Biochemist: The target is a C-type lectin from a true crab (Eubrachyura), possibly just one domain of it, and the binder is a 74-residue minibinder.
Target sequence: MRGIAALAVASVAVGLASGQTRACQNGFVEVGGECLAFLASYGTWDNQLQSCTMVGGSLAKVTGDLHNAVYQHIIDSELTDKCFWIGGSDRLVEGQWKWENDQTDIPLGGPHWDPCEPEPEGGSSENYLAICPSMYYYKDYPGSSLHYAICQIF
Starting binder sequence: MKKYPVKVFMLVDDKGEEKIVEKELEIEAEDAEEAADKALEIAEKRFYSPEVKGYIVVADNDDNGGYLKGIFKA

Predicted complex (target, then binder):
Amino acid sequence: MRGIAALAVASVAVGLASGQTRACQNGFVEVGGECLAFLASYGTWDNQLQSCTMVGGSLAKVTGDLHNAVYQHIIDSELTDKCFWIGGSDRLVEGQWKWENDQTDIPLGGPHWDPCEPEPEGGSSENYLAICPSMYYYKDYPGSSLHYAICQIF
Amino acid sequence: MKKYPVKVFMLVDDKGEEKIVEKELEIEAEDAEEAADKALEIAEKRFYSPEVKGYIVVADNDDNGGYLKGIFKA
């Protein structure tokens, strides 16, 4: 394979945001006023959380208006064939869904949960949230499922 | 071909304590995805040790943030 030059420093970068004072780091991009990264590799929920923490973030808290901005970004970036792990789980107390980054509650029902499926109904085996084609509502999955991921620097 | 800066983050288990080690590479590639793939190959070949649990690379993208890709070992 290729021998490769190891060199030089990168002063870190920057997510470019027109007119914004917040610079996103480590390849993150501004989406909905937040610094997000859409990982191009898939893994278990735990592996993806670890990937996000290694680059200075956590799994994304995709709620409120950010959910719509993320959906639009996925469409605009042509990522619509992928499921993404996000930072919601009920692993600590079954039936109590919380965001991993700050342990705030995730309300059940609309508008973020899929209105056409009884969610969450996985019991103790489906404790983690992902968003998937085509509408990217919250849906619970086993932590062993392999999905891409959205990281966020808070 | 362009030169892409790529950061390599390595999760290292040092006697039960997890540490993040950063390396920086400059990779010639056609795009950020290829640069990330090449950087992962280099990391697995040159930086690997039994204590390394995984990698994530960040290949810098000029316009849309970076291209981030990770691999974990069991």
């Amino acid at each position: 394979m290729r021998g490769i030059a190891a060199l030089a420093v990168a002063s870190v970068a920057v997510g470019l945001a027109s007119g914004q004072t917040r610079a996103c780091q480590n390849g993150f991009v501004e989406v909905g006023g937040e610094c997000l990264a859409f990982l191009a590799s898939y893994g278990t929920w735990d592996n993806q959380l670890q990937s996000c923490t290694m680059v200075g973030g956590s799994l994304a808290k995709v709620t409120g208006d950010l959910h719509n901005a993320v959906y639009q970004h996925i469409i605009d970036s042509e990522l619509t064939d992928k499921c993404f792990w996000i930072g919601g789980s009920d692993r600590l107390v079954e039936g109590q869904w919380k965001w991993e980054n700050d342990q705030t509650d995730i309300p059940l029902g609309g508008p973020h949960w899929d209105p056409c499926e009884p969610e969450p109904e996985g019991g103790s085996s489906e404790n983690y949230l992902a968003i998937c084609p085509s509408m990217y509502y919250y849906k619970d999955y086993p932590g062993s499922s392999l999905h891409y991921a959205i990281c966020q620097i808070f | 071909m362009k030169k892409y800066p790529v950061k390599v983050f390595m999760l290292v288990d040092d006697k039960g304590e997890e540490k993040i080690v950063e390396k920086e590479l400059e990779i010639e590639a056609e795009d950020a995805e290829e640069a990330a793939d090449k950087a992962l190959e280099i990391a697995e070949k040159r930086f690997y040790s039994p204590e390394v649990k995984g990698y994530i690379v960040v290949a810098d993208n000029d316009d849309n943030g970076g291209y981030l890709k990770g691999i974990f070992k069991a």
Structures and outcomes here are all computed, not measured: each binding effect is a prediction, made by scoring an interface that a model generated. The first round pairs K7R with F9E, both on the binder's first strand. Lys7 hydrogen-bonds to the target's Asn26, and Phe9 packs against Met54 and Val55 on a target helix. Would the pair tighten or loosen the grip on the target?

Structural biologist: Loosen it, by a large predicted margin, so the parent stays as it is. With both mutations in place, the model no longer settles on a dependable interface, and there are no new contacts to read. A likely problem is Glu9, which puts a negative charge where an aromatic ring met two greasy side chains. K7R keeps its positive charge, but the round doesn't separate the two.

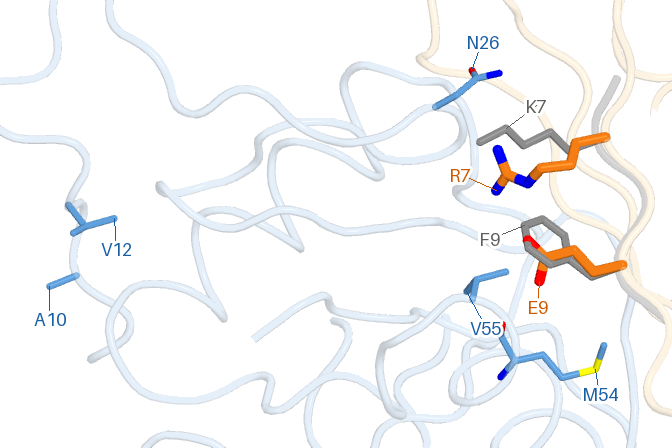
Close-up of K7R and F9E, with the old side chains in gray, the new ones in orange, and the target's Ala10, Val12, Asn26, Met54 and Val55 in blue. In every panel, a dashed line is a polar contact in that particular model; a bond that most other predictions lack is treated as absent in the text.

Biochemist: Next is K38R with L68Y. Lys38 is on the binder's helix, with no steady target contact. Leu68, on the fourth strand, packs on the target's Gly27, Ala37, Leu39 and Val55, and its backbone pairs with that of Ala40. I'm tempted to drop this pair from the panel. Would that mean missing a better binder?

Structural biologist: No, drop it; binding is predicted to decline, and the parent is kept. Tyr68 holds the old contacts, adds packing on the target's Phe28, and hydrogen-bonds to the backbone of Asn26, Gly27 and Phe28. Elsewhere, the binder's Val58 loses its packing on Asn26. Arg38 still touches nothing steadily. The contact changes don't clearly explain the decline, since Tyr68 gains more than it gives up.

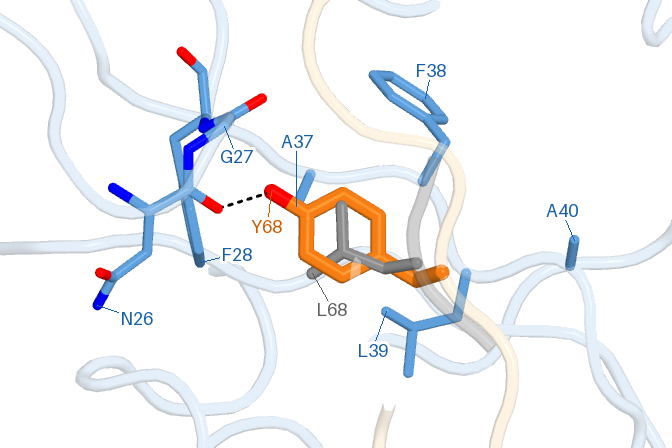
Close-up of L68Y, with the target's Asn26, Gly27, Phe28, Ala37, Phe38, Leu39 and Ala40.

Biochemist: Now E18D on the second strand, again with K38R on the helix. Glu18 only grazes the target's Gln50, and Lys38 makes no steady contact. Should I expect these mutations to boost binding?

Structural biologist: No, expect no real change; the prediction is about level, and the parent carries on. Asp18 loses even that slight touch, and Arg38 remains uninvolved. Both mutations preserve charge at positions that contribute little contact, which probably explains the flat result.

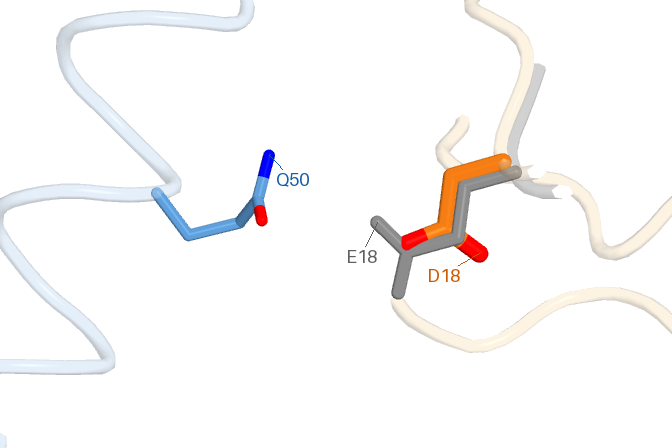
Close-up of E18D, with the target's Gln50.

Biochemist: The next round is L11E with E26L. Leu11, on the first strand, packs on the target's Gln50 and Met54. Glu26, listed on the second strand, has no steady contact. Would they tighten or loosen the grip?

Structural biologist: Loosen it, according to the prediction, so neither is carried forward. Glu11 still packs on Gln50 and Met54 and even gains a hydrogen bond to Gln50, but the binder's Phe72 loses its packing on Met54. Leu26 touches nothing steadily. The likely cost is a charged group set against greasy Met54, which the new hydrogen bond doesn't repay.

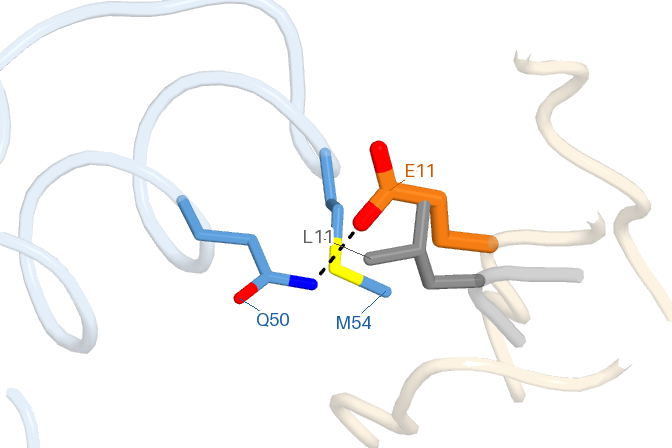
Close-up of L11E, with the target's Gln50 and Met54.

Biochemist: Then G70S on the fourth strand, with A74N at the loose C-terminal end. Gly70 uses its backbone to hydrogen-bond to the target's Ser41, and Ala74 has no steady contact. I'm tempted to drop this pair. Would I miss a better binder?

Structural biologist: Yes, keep it; the pair is predicted to bind better and becomes the new parent. Ser70 retains the backbone bond to Ser41, and its side chain adds hydrogen bonds to Ser41 and Ser51. Asn74 still reaches nothing. A small polar side chain facing two target serines is the likelier source of the gain, though the mutations weren't tested apart.

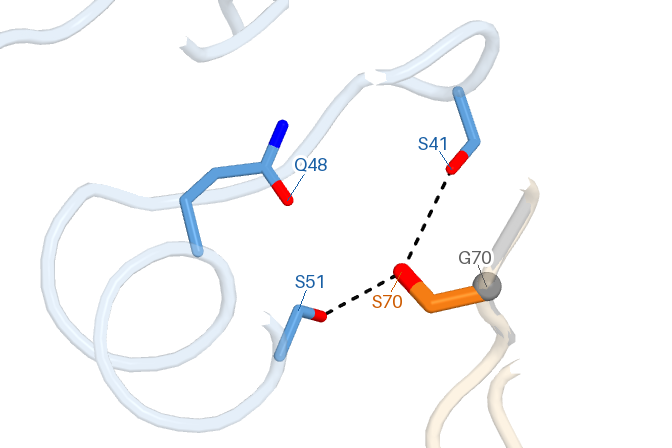
Close-up of G70S, with the target's Ser41, Gln48 and Ser51.

Biochemist: On that parent, K7I comes with K69T. Lys7 hydrogen-bonds to the target's Asn26, while Lys69, on the fourth strand, lightly brushes Ala40 and Ser41. Should I expect a boost in binding?

Structural biologist: No, expect a large decline in the prediction; the parent is unchanged. Ile7 has no steady contact, and Thr69 brushes the same two residues as before. Leu68 regains packing on Val55, but Leu11 comes off Gln50, Ile56 comes off Val55, and Gly66 loses its backbone pairing with Gly27. Isoleucine can't replace lysine's polar bond, which may be part of the cost, but the two mutations aren't separated.

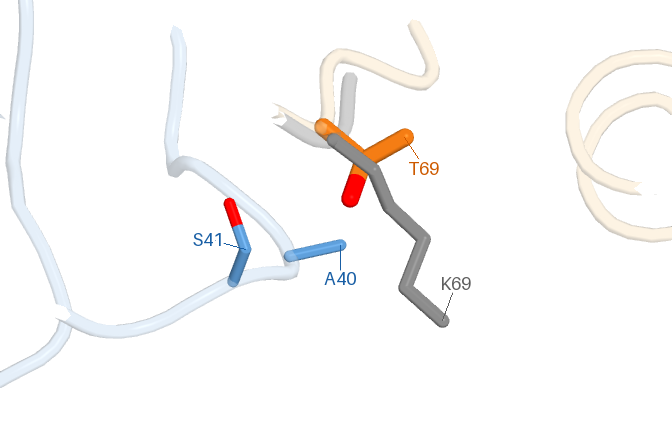
Close-up of K69T, with the target's Ala40 and Ser41.

Biochemist: K69I and S70A are next, side by side on the fourth strand. Lys69 brushes Ala40 and Ser41. Ser70 bonds to Ser41 through its backbone, and to Ser41 and Ser51 through its side chain. Would this tighten or loosen the grip?

Structural biologist: Loosen it, and the predicted loss is large. The parent stands. The model finds no dependable interface for the double mutant, so its contacts can't be compared. Alanine lacks the hydroxyl that serine used, a plausible contributor, but K69I changes at the same time and may share the blame.

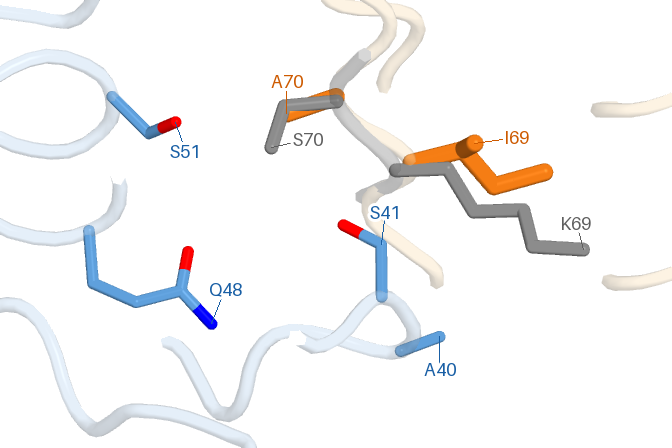
Close-up of K69I and S70A, with the target's Ala40, Ser41, Gln48 and Ser51.

Biochemist: Still on that strand, L68F with F72W. Leu68 packs on Gly27, Ala37 and Leu39 and pairs through its backbone with Ala40. Phe72 packs on the target helix at Asn47, Gln50, Ser51 and Met54. If I dropped these, would I miss a better binder?

Structural biologist: Yes, keep them; together they are predicted to bind better, and they join the parent. Phe68 keeps the old contacts and extends to Phe28 and Val55. Trp72 keeps its packing and hydrogen-bonds to Ser51 and to the backbone of Asn47. There are losses too: Lys7's bond to Asn26, Val58's packing on Asn26, and Ser70's side-chain bond to Ser41. Larger aromatic surfaces probably outweigh those, though the round can't say which ring matters more.

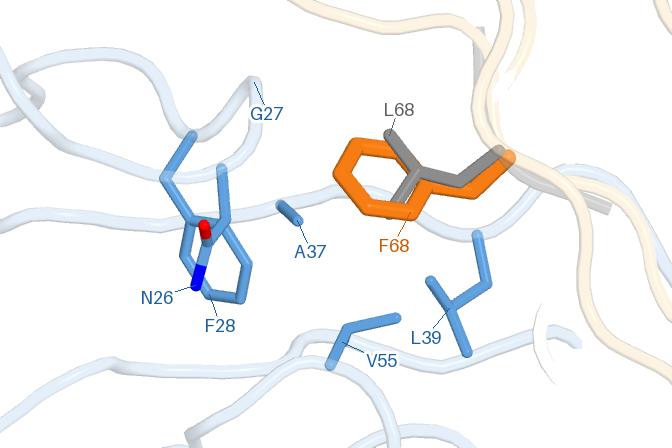
Close-up of L68F, with the target's Asn26, Gly27, Phe28, Ala37, Leu39 and Val55.

Biochemist: With that parent, consider L11Y and G65L. Leu11 packs on Gln50 and Met54, and Gly65, on the fourth strand, barely reaches Gly27 and Val29. Should I expect a boost?

Structural biologist: No, expect about the same predicted binding, so the parent remains. Tyr11 packs on the same two residues, and Leu65 now packs on Val29. Ile56 gains Leu39 and Ser70 regains its side-chain bond to Ser41, while Trp72 loses its bond to the backbone of Asn47. Those gains and losses may simply offset each other.

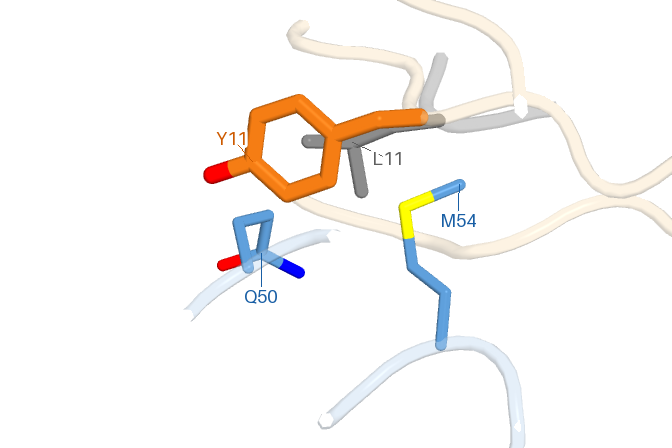
Close-up of L11Y, with the target's Gln50 and Met54.

Biochemist: Next, K69L with W72F. Lys69 brushes Ala40 and Ser41. Trp72 packs on Asn47, Gln50, Ser51 and Met54, with hydrogen bonds to Ser51 and to Asn47's backbone. Tighter or looser?

Structural biologist: Neither, likely; the prediction is about level, and the parent is retained. Leu69 packs on Ala40. Phe72 loses both hydrogen bonds but packs on all four helix residues, and Ser70 gains a side-chain bond to Ser51. The retained aromatic packing may be what holds binding steady.

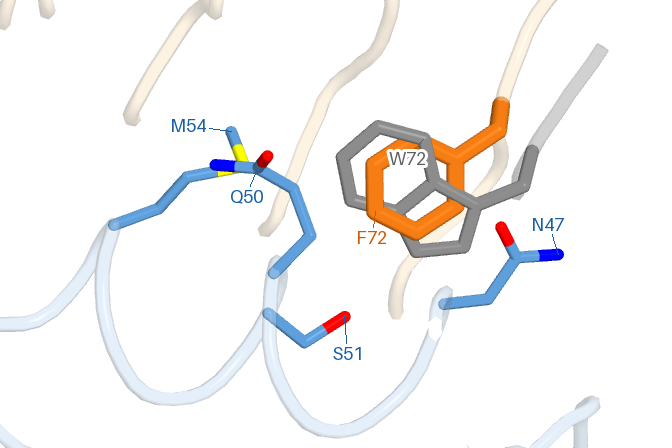
Close-up of W72F, with the target's Asn47, Gln50, Ser51 and Met54.

Biochemist: I20V on the second strand comes with E33R on the helix. Ile20 packs on Met54, and Glu33 has no steady contact. I'm tempted to drop them. Would that lose a better binder?

Structural biologist: No, drop them; predicted binding is about the same, and the parent is kept. Val20 still packs on Met54, and Arg33 makes no steady contact. Lys69 gains packing on Ala40, and Ser70 a side-chain bond to Ser41, without a clear benefit. Valine is only slightly smaller than isoleucine and just as greasy, which fits the result.

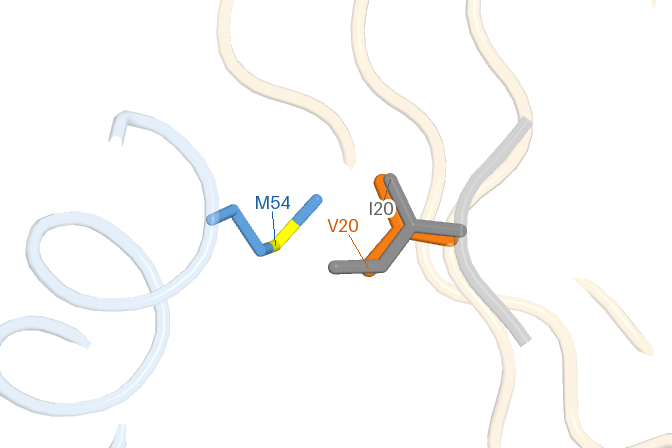
Close-up of I20V, with the target's Met54.

Biochemist: How about D60P and N64G? Asp60, on the third strand, has no steady contact, and Asn64, on the fourth, barely meets Val29. Should I expect them to boost binding?

Structural biologist: No, expect no real change in the prediction; the parent continues. Neither Pro60 nor Gly64 has a steady target contact. These positions sit at the margin of the interface, so there was probably little binding contact to lose.

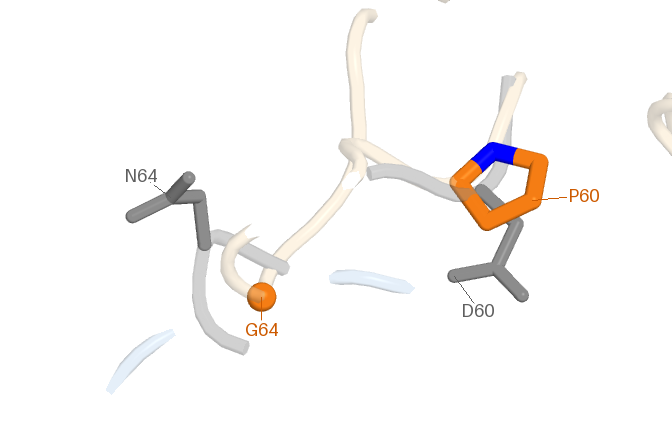
Close-up of D60P and N64G, with no target residue close enough to be drawn.

Biochemist: Y67V now joins W72F, both on the fourth strand. Tyr67 packs on Ala40; Trp72 has its helix packing and its two hydrogen bonds. Would this tighten or loosen the grip?

Structural biologist: Neither, likely; it is predicted to be about even, and the parent is not replaced. Val67 barely meets Ala40, but Lys69 now packs there. Phe72 keeps all the helix packing without the hydrogen bonds, and Ser70 gains a side-chain bond to Ser51. Phenylalanine again seems an adequate aromatic at 72, though compensation between the two mutations can't be excluded.

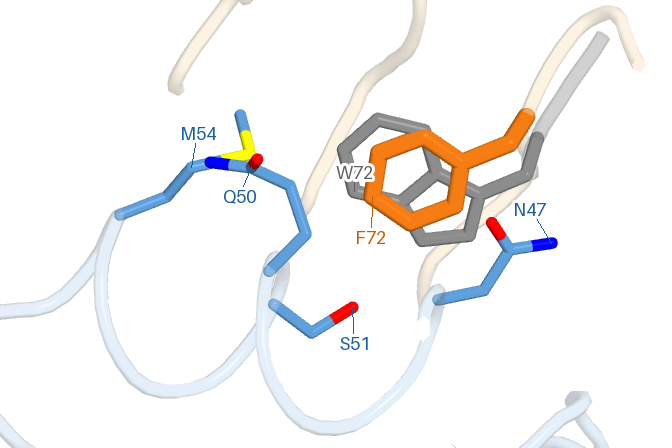
Close-up of W72F, with the target's Asn47, Gln50, Ser51 and Met54.

Biochemist: Y67V returns, this time with F68M. Tyr67 packs on Ala40. Phe68 packs on Gly27, Phe28, Ala37, Leu39 and Val55, with its backbone paired to Ala40. If I dropped this pair, would I miss a better binder?

Structural biologist: No, drop it; binding is predicted to decline, and the parent holds. Met68 keeps every listed contact of Phe68. Val67 barely meets Ala40, Ile56 loses Val55, and the backbone pairing with Gly27 shifts from Gly66 to Gly65. Val58 gains Asn26, and Lys69 gains Ala40. Since Y67V was about level alongside W72F, suspicion falls on F68M, perhaps because methionine lacks an aromatic ring.

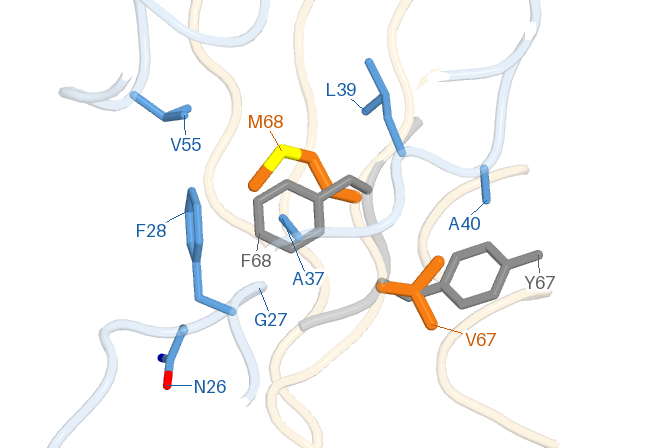
Close-up of Y67V and F68M, with the target's Asn26, Gly27, Phe28, Ala37, Leu39, Ala40 and Val55.

Biochemist: Then F9L on the first strand with V58Y on the third. Phe9 packs on Val55, and Val58 barely touches Asn26 and Val55. Should I expect a boost?

Structural biologist: No, expect a decline in predicted binding; the parent stays. Leu9 packs on Met54 instead of Val55, and Tyr58 packs on Asn26 and Gly27. The contacts don't explain the loss, because Tyr58 gains packing and Leu9 swaps one greasy neighbor for another.

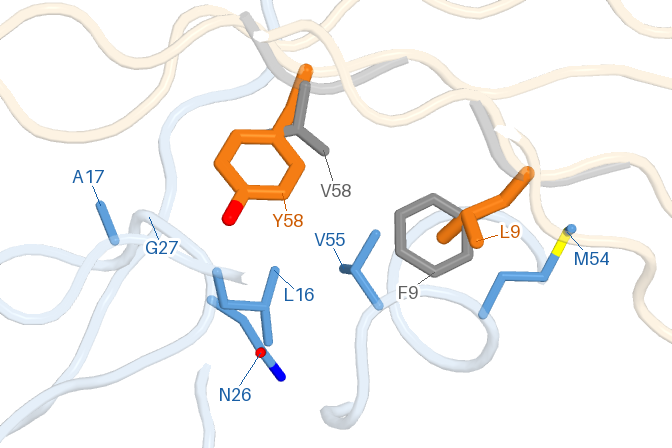
Close-up of F9L and V58Y, with the old binder laid onto the new pose and the target's Leu16, Ala17, Asn26, Gly27, Met54 and Val55.

Biochemist: And I56F with S70P? Ile56, on the third strand, packs on Ser51, Met54 and Val55. Ser70 hydrogen-bonds to Ser41 through its backbone. Tighter or looser?

Structural biologist: Looser, with a large predicted loss, so the parent is left alone. The model gives no dependable interface to compare. Proline often disrupts strands, and position 70 relies on its backbone, so S70P is a reasonable suspect; I56F can't be cleared.

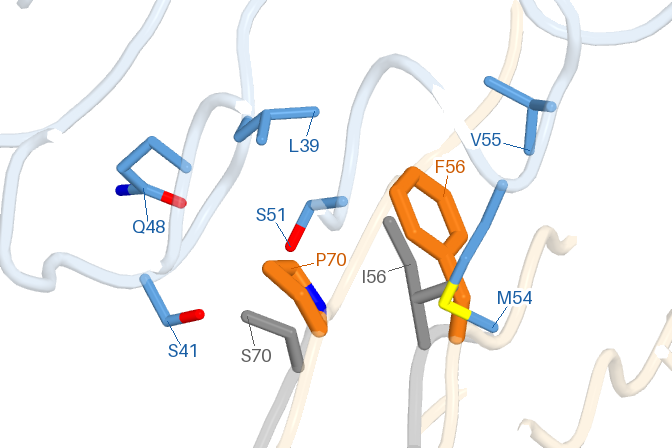
Close-up of I56F and S70P, with the target's Leu39, Ser41, Gln48, Ser51, Met54 and Val55.

Biochemist: Which design is the overall best, then?

Structural biologist: The parent carrying L68F, G70S, F72W and A74N. It is predicted to bind far better than the starting design, through an interface the model is confident in.
Final binder sequence: MKKYPVKVFMLVDDKGEEKIVEKELEIEAEDAEEAADKALEIAEKRFYSPEVKGYIVVADNDDNGGYFKSIWKN

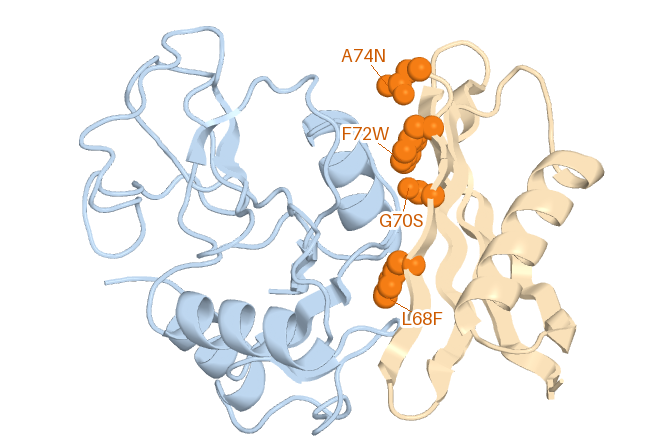
The whole final complex, with the target in pale blue, the binder in pale orange, and the side chains that differ from the start as orange spheres.

Biochemist: What does this target want from a binder?

Structural biologist: The predictions favor a greasy, partly aromatic strand face against the target's helix and nearby loops. Position 68 matters most clearly: phenylalanine is in the best design, while tyrosine and methionine each came with a decline. At 72, a large aromatic suits the helix, and phenylalanine served about as well as tryptophan in two pairings. Positions 9, 11, 20 and 56 supply greasy packing around Met54 and Val55. Valine is tolerated at 20 and tyrosine at 11, but the predictions advise against acidic residues at 9 and 11.

Biochemist: And the polar positions?

Structural biologist: At 70, they favor serine, with its backbone bonded to Ser41; alanine and proline both appeared in large declines, though never alone. Its side-chain bonds come and go, so they are a less certain explanation. Lys7 is safer left in place than changed to isoleucine, yet its bond to Asn26 isn't essential, since the best design lacks it. Positions with little target contact, such as 18, 33, 38, 60 and 64, offer little to gain from the changes tried. The broad advice is to protect the greasy core and the strand's backbone pairing, and to keep charge and proline out of both.